Student: The target is a HicA family toxin of a type II toxin-antitoxin system from Cyanophyceae: MAIELNSNQQKIYDAIWDEPITRKLKFSKVDGLLSSICENRISRKGSPNVAFAHHGESWGMHRPHPDKGLKTPYIQQIRLFLIDSGLKEEIEADD

The starting nanobody, numbered sequentially, is: QVQLQESGGGLVQAGGSLRLSCAASGNNVSRLMMGWYRQAPGKEREFVAAITSRGNTAYADSVKGRFTISRDNAKNTVYLQMNSLKPEDTAVYYCASLNPLYWGQGTQVTVSS

Backbone model:
């Protein structure tokens, strides 16, 4: 099954895979992308935690305040989530 | 709810090795991305390693090639094998689940020169 990204989503997706890992990609951009393509987004009132679930895999973090560029370990975790959830394969599928 | 208990810390000479363990309990803990973090005195807690439910891993640059994260889902246990230890690795090491975020109590690792 393939996922089609629009132009803005594609830019965000590409930035996740920049080498060297970018320090300029904000959580709000990743939140928007993952919200649109994941099966579930989980957020509870009074909690800074936001999580995403897709195909039995999940990942999340505390929403940063202010909305700053994501630190390198979070980009690495997002990449692992995209691989294990199957989202990378679905986004990059040829159809 | 996830509960995490670290063990295996201690004092070791530089160049030595330690293996940390993290016993996890809770619903569906085998599906969680798990990680290790560390905090040295006077410093912020920093990322060390992460492992997915399927076994894919990521490491901080400072530990690549020396540390190995692994998991045994039958035992709900995550491990950190630490080789070629340096005094700079001295810290309290925390096991963490990475969604939802829960921390263990930490285990002290001290590397003497």
């Amino acid at each position: 099954m393939a996922i089609e990204l629009n132009s803005n989503q594609q830019k965000i997706y590409d930035a996740i895979w920049d080498e060297p890992i970018t320090r300029k990609l904000k959580f709000s951009k990743v939140d928007g992308l993952l919200s649109s393509i994941c099966e579930n987004r989980i957020s509870r009132k009074g909690s800074p935690n936001v999580a995403f679930a897709h195909h039995g895999e999940s990942w999340g973090m505390h929403r940063p305040h202010p909305d700053k560029g994501l630190k390198t370990p979070y980009i690495q975790q997002i990449r692992l989530f995209l691989i294990d959830s199957g989202l990378k394969e679905e986004i990059e599928a040829d159809d | 709810q996830v509960q995490l208990q670290e063990s295996g810390g201690g004092l070791v000479q530089a160049g030595g090795s330690l293996r940390l363990s993290c016993a996890a309990s809770g619903n569906n803990v085998s599906r969680l991305m798990m990680g290790w973090y560390r905090q040295a005195p006077g410093k912020e807690r920093e990322f060390v390693a992460a492992i997915t439910s399927r076994g894919n891993t990521a490491y901080a640059d400072s530990v690549k090639g020396r540390f190995t994260i692994s998991r045994d889902n039958a035992k709900n246990t995550v491990y950190l094998q630490m080789n070629s230890l340096k005094p700079e690795d001295t810290a309290v090491y925390y096991c963490a689940s990475l969604n939802p975020l829960y921390w263990g109590q930490g285990t002290q690792v001290t590397v003497s020169s």

Tutor: Every structure and binding outcome here is a computational prediction, not a measurement.

Student: What affinity change is expected from the nanobody's Pro100→Asn/Leu101→Asn?

Tutor: A predicted increase, making this the baseline. In CDR3, Pro100 had no steady contact and Leu101 rested against target His62; both asparagines now graze target Asn49. Binder Asn99 gains a backbone hydrogen bond to Asn49, and binder Met33 reaches target Leu80. The loop may settle better, though neither substitution can be credited alone.

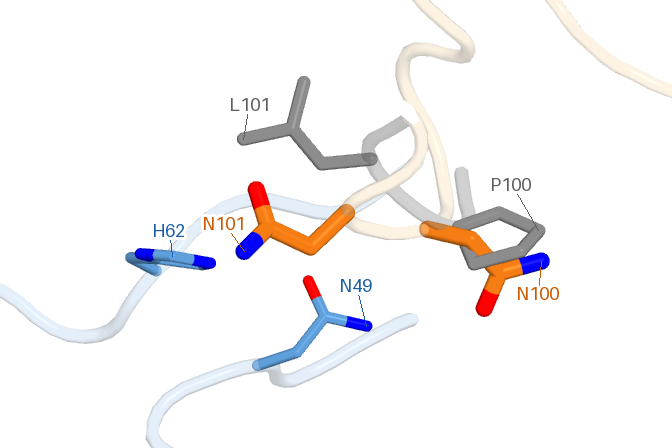
Pro100→Asn/Leu101→Asn near target Asn49 and His62, with old side chains gray, new ones orange and target residues blue. In every panel, a dashed line is a polar contact in that particular model; only those that persist from model to model count as bonds in the text.

Student: Does Thr52→Val/Leu98→Lys bind better or worse than the baseline?

Tutor: Far worse, by prediction, with no reliable binding arrangement. Thr52 in CDR2 lay against target Leu80 and Asp84, hydrogen-bonding to the latter, which valine's side chain cannot do. Lysine also adds charge where CDR3's Leu98 pairs backbones with target Gly60. Either could hurt.

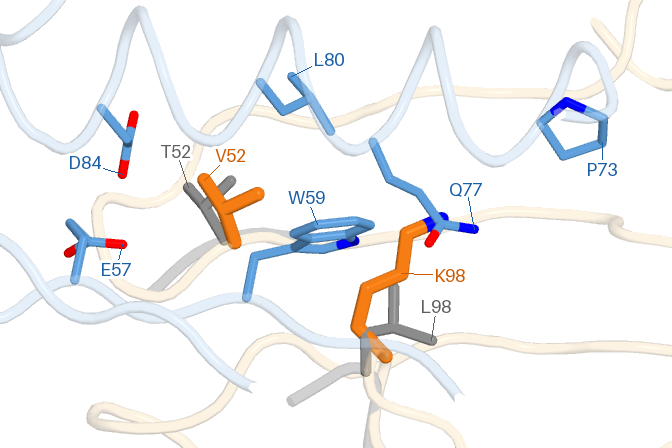
Thr52→Val/Leu98→Lys laid onto the earlier pose, near target Glu57, Trp59, Pro73, Gln77, Leu80 and Asp84.

Student: Can Thr57→Phe/Asn100→Ser be regarded as beneficial?

Tutor: No, it is predicted to be severely detrimental, leaving no dependable model of the complex. Thr57 in CDR2 only brushed target Leu80, and Asn100 target Asn49, so the contacts don't explain it.

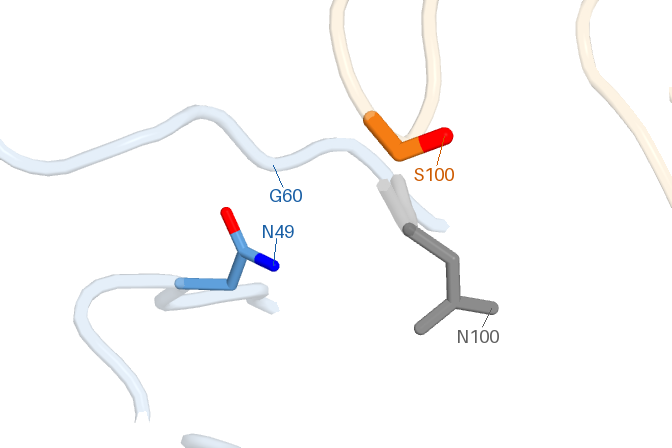
Asn100→Ser near target Asn49 and Gly60.

Student: Does Thr52→Leu/Asn101→Thr improve binding, or is it a liability?

Tutor: It's a major predicted liability, and the nanobody's placement becomes uncertain. Asn101 only skimmed target Asn49, whereas leucine at 52 adds bulk and removes the hydroxyl that bonded to target Asp84. That makes Leu52 the likelier suspect.

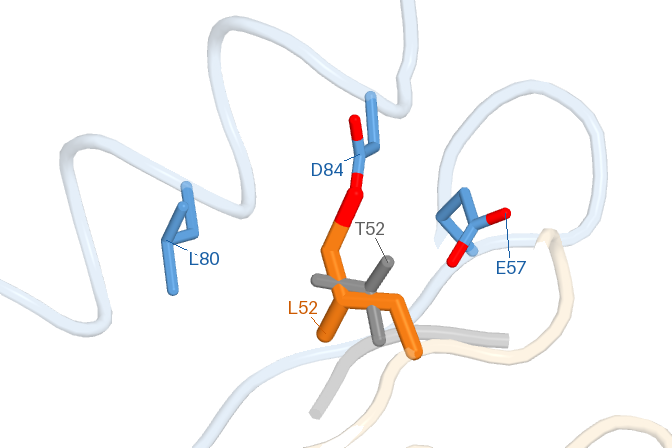
Thr52→Leu near target Glu57, Leu80 and Asp84.

Student: Should Asn56→His be considered a downgrade?

Tutor: Yes, a predicted downgrade. Histidine preserves this CDR2 position's hydrogen bond to target Asp84 and adds contact with target Ile83, so the contacts offer no clear reason. Perhaps the ring fits less comfortably.

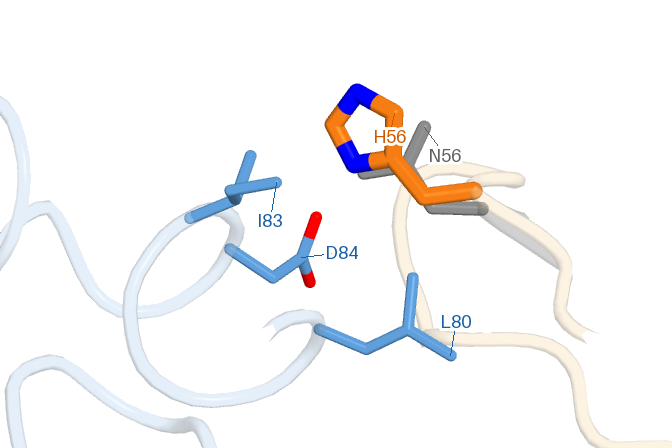
Asn56→His near target Leu80, Ile83 and Asp84.

Student: What affinity change is expected for Ala50→Leu/Ala58→Val?

Tutor: A large predicted decrease, without a convincing bound structure. Both CDR2 alanines faced the target's helix, Ala50 grazing Leu80 and Ala58 sitting against it. Enlarging both may crowd that surface.

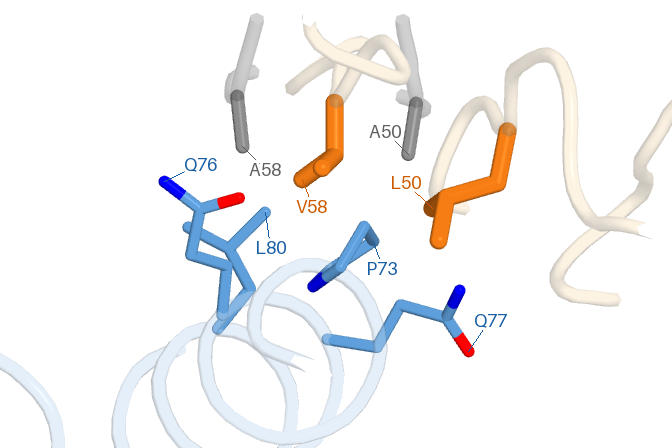
Ala50→Leu/Ala58→Val near target Pro73, Gln76, Gln77 and Leu80.

Student: Does Arg31→His/Tyr59→Ala leave binding better or worse?

Tutor: Better, as modelled, so it becomes the baseline. In CDR1, Arg31 brushed target Gly56, and histidine also brushes Glu57. In CDR2, Ala59 keeps tyrosine's hydrogen bond to target Gln76, which uses the binder's backbone and needs no ring. Binder Met33 gains a backbone bond to Glu57 but loses target Trp59, while binder Arg54 and Asn56 each lose a bond to target Asp84. These mixed changes leave the cause unclear.

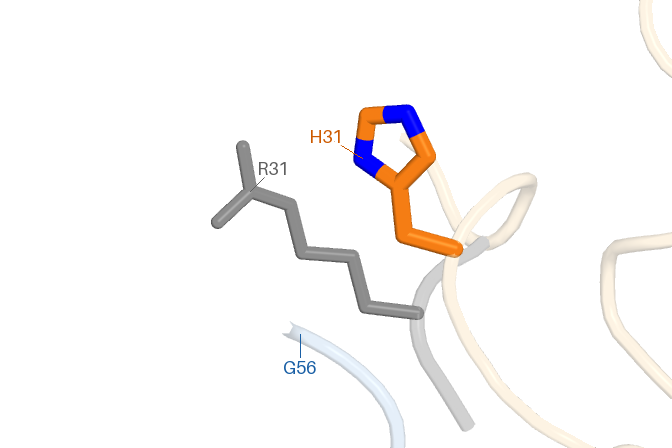
Arg31→His near target Gly56.

Student: Is Leu32→Ser/Arg54→Lys beneficial?

Tutor: Yes, it is predicted to be, and both carry forward. Lys54 in CDR2 trades arginine's salt bridge with target Asp84 for a bond to that residue's backbone. Ser32, like leucine, hardly meets target Glu57 and Ser58, but neighboring His31 gains hydrogen bonds to target Gly56 and Ser58. Despite some losses elsewhere, CDR1 may now lie better along the target's strand.

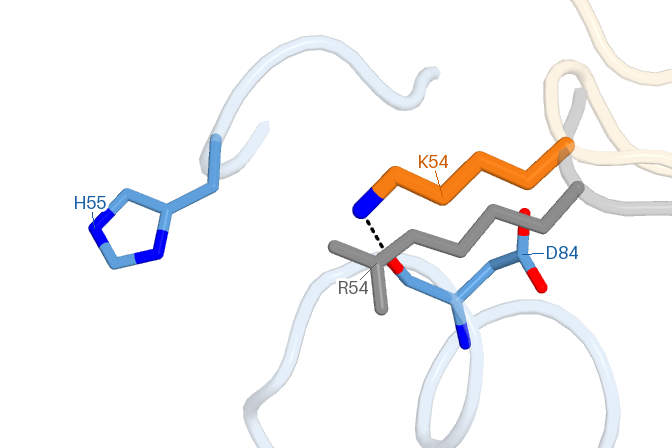
Arg54→Lys near target His55 and Asp84.

Student: Is Leu98→Arg an improvement or a liability?

Tutor: A serious liability, the prediction says. Arginine keeps the backbone pairing with target Gly60 and adds a bond to target Ser58. However, binder Asn99 loses its bonds to target Asn49 and Ser58, and binder Ala59 its bond to target Gln76. Accommodating the long, charged side chain may shift the interface.

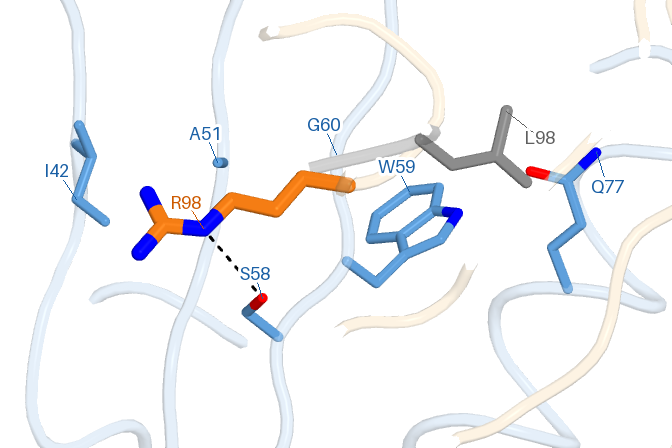
Leu98→Arg near target Ile42, Ala51, Ser58, Trp59, Gly60 and Gln77.

Student: Would Thr52→Val alone be a downgrade?

Tutor: Yes, a steep predicted one, with no trustworthy placement. Valine has nearly threonine's shape but a methyl in place of its hydroxyl. That points to the hydrogen bond with target Asp84 as important, consistent with both earlier rounds at this position.

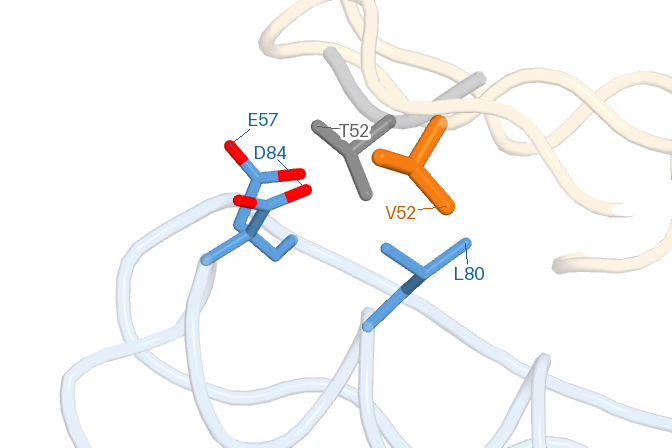
Thr52→Val near target Glu57, Leu80 and Asp84.

Student: How should affinity change with Ser32→Gly/Ala50→Ser?

Tutor: It is predicted to fall sharply. Both positions keep their faint contacts, but binder His31 loses its bond to the backbone of target Gly56. Glycine might loosen CDR1, or serine's hydroxyl might sit poorly beside target Leu80; this pair can't distinguish them.

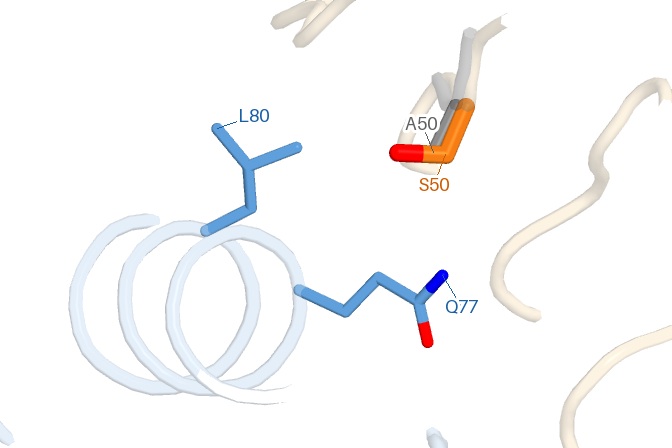
Ala50→Ser near target Gln77 and Leu80.

Student: Is Ser53→Gln/Leu98→Ser better or worse than the baseline?

Tutor: Much worse, in the model. Both keep their backbone bonds, but CDR2 loses Ser53's side-chain bond to target Glu57. Binder His31 also lets go of target Ser58, and binder Ala59 of target Gln76. Glutamine may be too long, or serine a poor replacement for leucine's hydrophobic bulk.

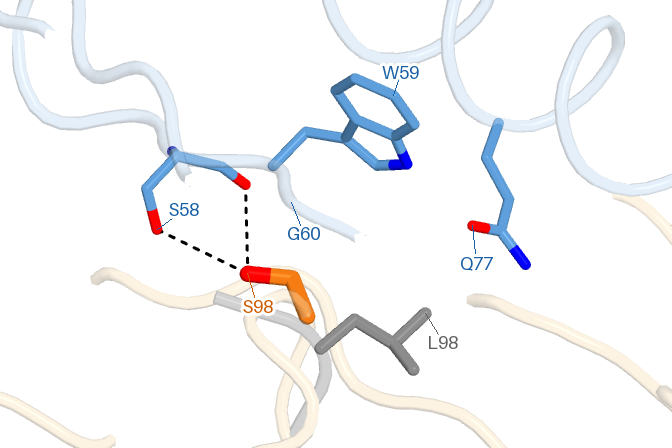
Leu98→Ser near target Ser58, Trp59, Gly60 and Gln77.

Student: Could Ser53→Lys be beneficial?

Tutor: No, it is computed to be highly detrimental. Despite their opposite charges, lysine merely rests against target Glu57, losing both of serine's hydrogen bonds. Binder His31 and Met33 also lose backbone pairing with target Ser58. As with glutamine, a long side chain here may displace CDR1.

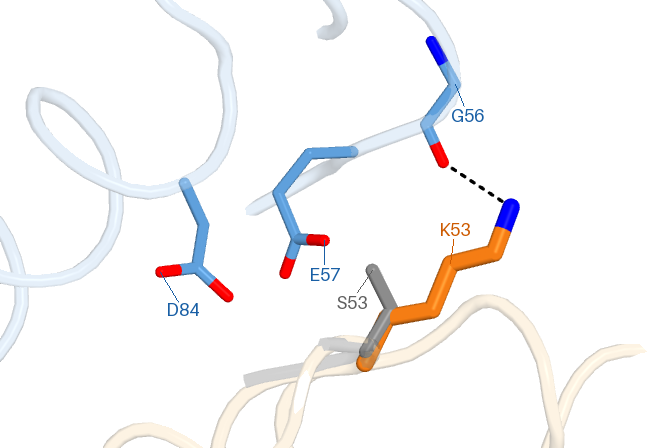
Ser53→Lys near target Gly56, Glu57 and Asp84.

Student: Does Thr57→Trp/Ala58→Ile help binding or hinder it?

Tutor: Neither; it's predicted to be neutral, so the baseline stays. Trp57 still only grazes target Leu80. Ile58 keeps alanine's contact with Leu80 and adds target Gln76, but binder Ala59 loses its bond there, perhaps offsetting the gain. This tolerance hints that Leu50 was the trouble in the earlier alanine pair.

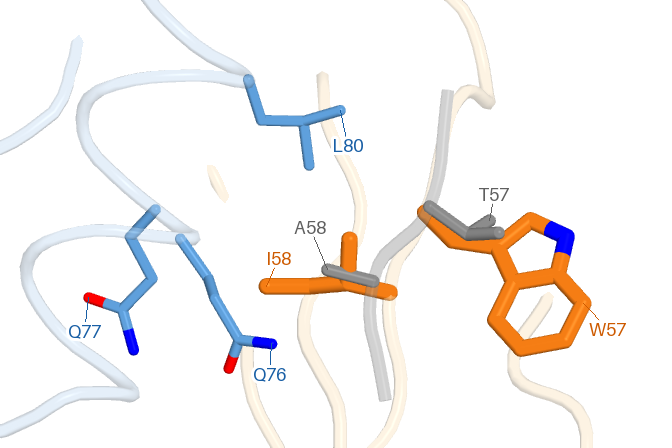
Thr57→Trp/Ala58→Ile near target Gln76, Gln77 and Leu80.

Student: Does Ser32→Asp/Thr57→Met count as a downgrade?

Tutor: Yes, a large predicted downgrade. Met57 brushes target Leu80 as threonine did. Asp32 loses serine's light contacts, and binder His31 loses its bonds to target Gly56 and Ser58. Repulsion between aspartate and target Glu57 is plausible, though the substitution isn't isolated.

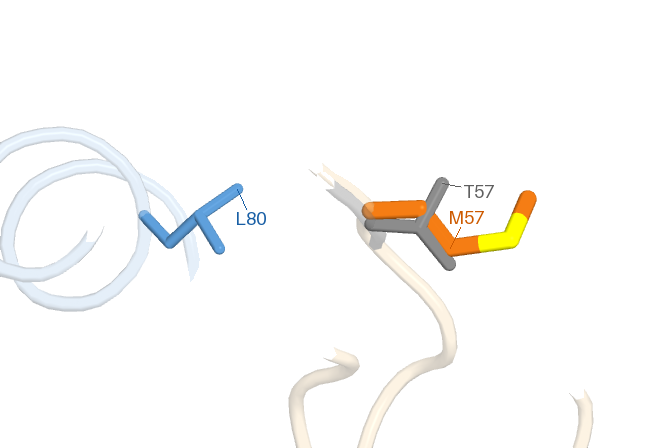
Thr57→Met near target Leu80.

Student: What affinity change is expected from Lys54→Arg?

Tutor: A predicted increase, giving a new baseline. Arginine keeps lysine's bond to the backbone of target Asp84, restores the salt bridge and reaches the backbone of target His55. Its broad guanidinium group can serve several partners at once. This suggests Ser32 drove the earlier gain it shared with lysine.

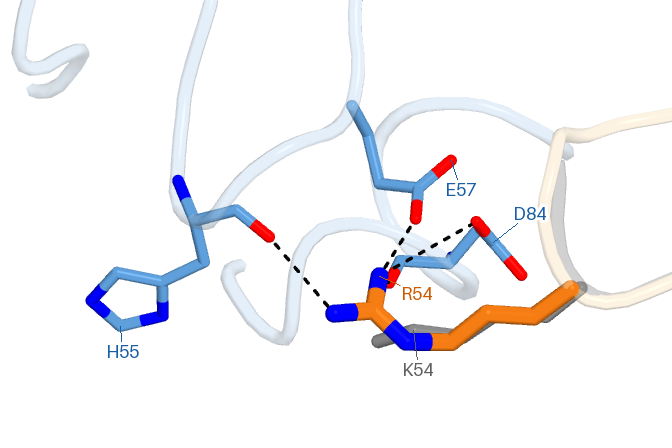
Lys54→Arg near target His55, Glu57 and Asp84.

Student: Does Asn99→Gly leave binding better or worse?

Tutor: Neither; predicted binding looks about equal, and Asn99 stays. Glycine gives up hydrogen bonds to target Asn49 and Ser58 and close contact with target Trp59, while binder Asn101 loses target His62. New contacts may compensate, including binder Leu98 against Trp59 and framework Phe47 against target Gln77.

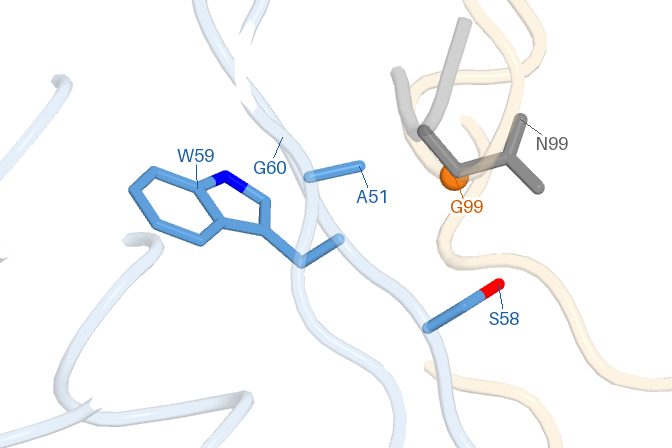
Asn99→Gly near target Ala51, Ser58, Trp59 and Gly60.

Student: Which design is best overall, and what does this target want?

Tutor: The best carries Arg31→His/Leu32→Ser/Tyr59→Ala/Pro100→Asn/Leu101→Asn, with Arg54 restored, and is predicted to bind far better than the start: QVQLQESGGGLVQAGGSLRLSCAASGNNVSHSMMGWYRQAPGKEREFVAAITSRGNTAAADSVKGRFTISRDNAKNTVYLQMNSLKPEDTAVYYCASLNNNYWGQGTQVTVSS

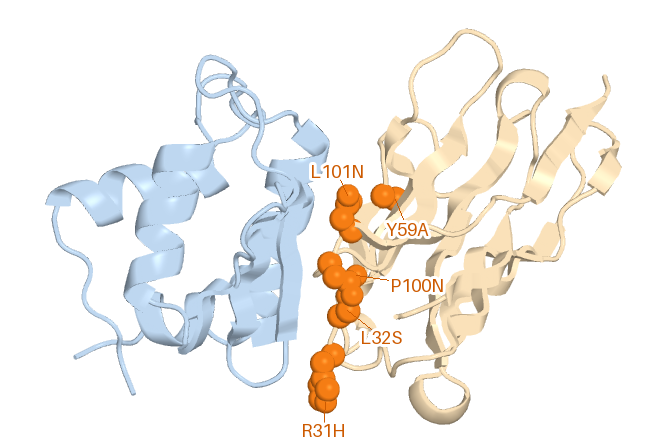
The final complex, with the target pale blue, the binder pale orange and side chains differing from the start as orange spheres.

Tutor: The predictions favor polar CDR2 side chains around target Asp84 and Glu57: threonine's hydroxyl at 52, a small serine at 53, arginine at 54 and asparagine at 56.

Along the target's strand, they favor backbone pairing, with binder His31 and Met33 meeting Ser58 and binder Leu98 meeting Gly60. A small, uncharged serine at 32 appears to support this. Binder Met33 also supplies hydrophobic contact with target Trp59, Leu80 and Phe81, while framework Tyr37 bonds to target Gln77 and Phe47 rests on target Pro73, though these three binder residues are never varied.

They argue against purely hydrophobic replacements at 52, long side chains at 53 and positive charge at 98. On weaker evidence from paired substitutions, they also disfavor glycine or aspartate at 32 and replacing Ala50. Positions 58 and 99 look more forgiving, and added contacts alone do not ensure stronger predicted binding.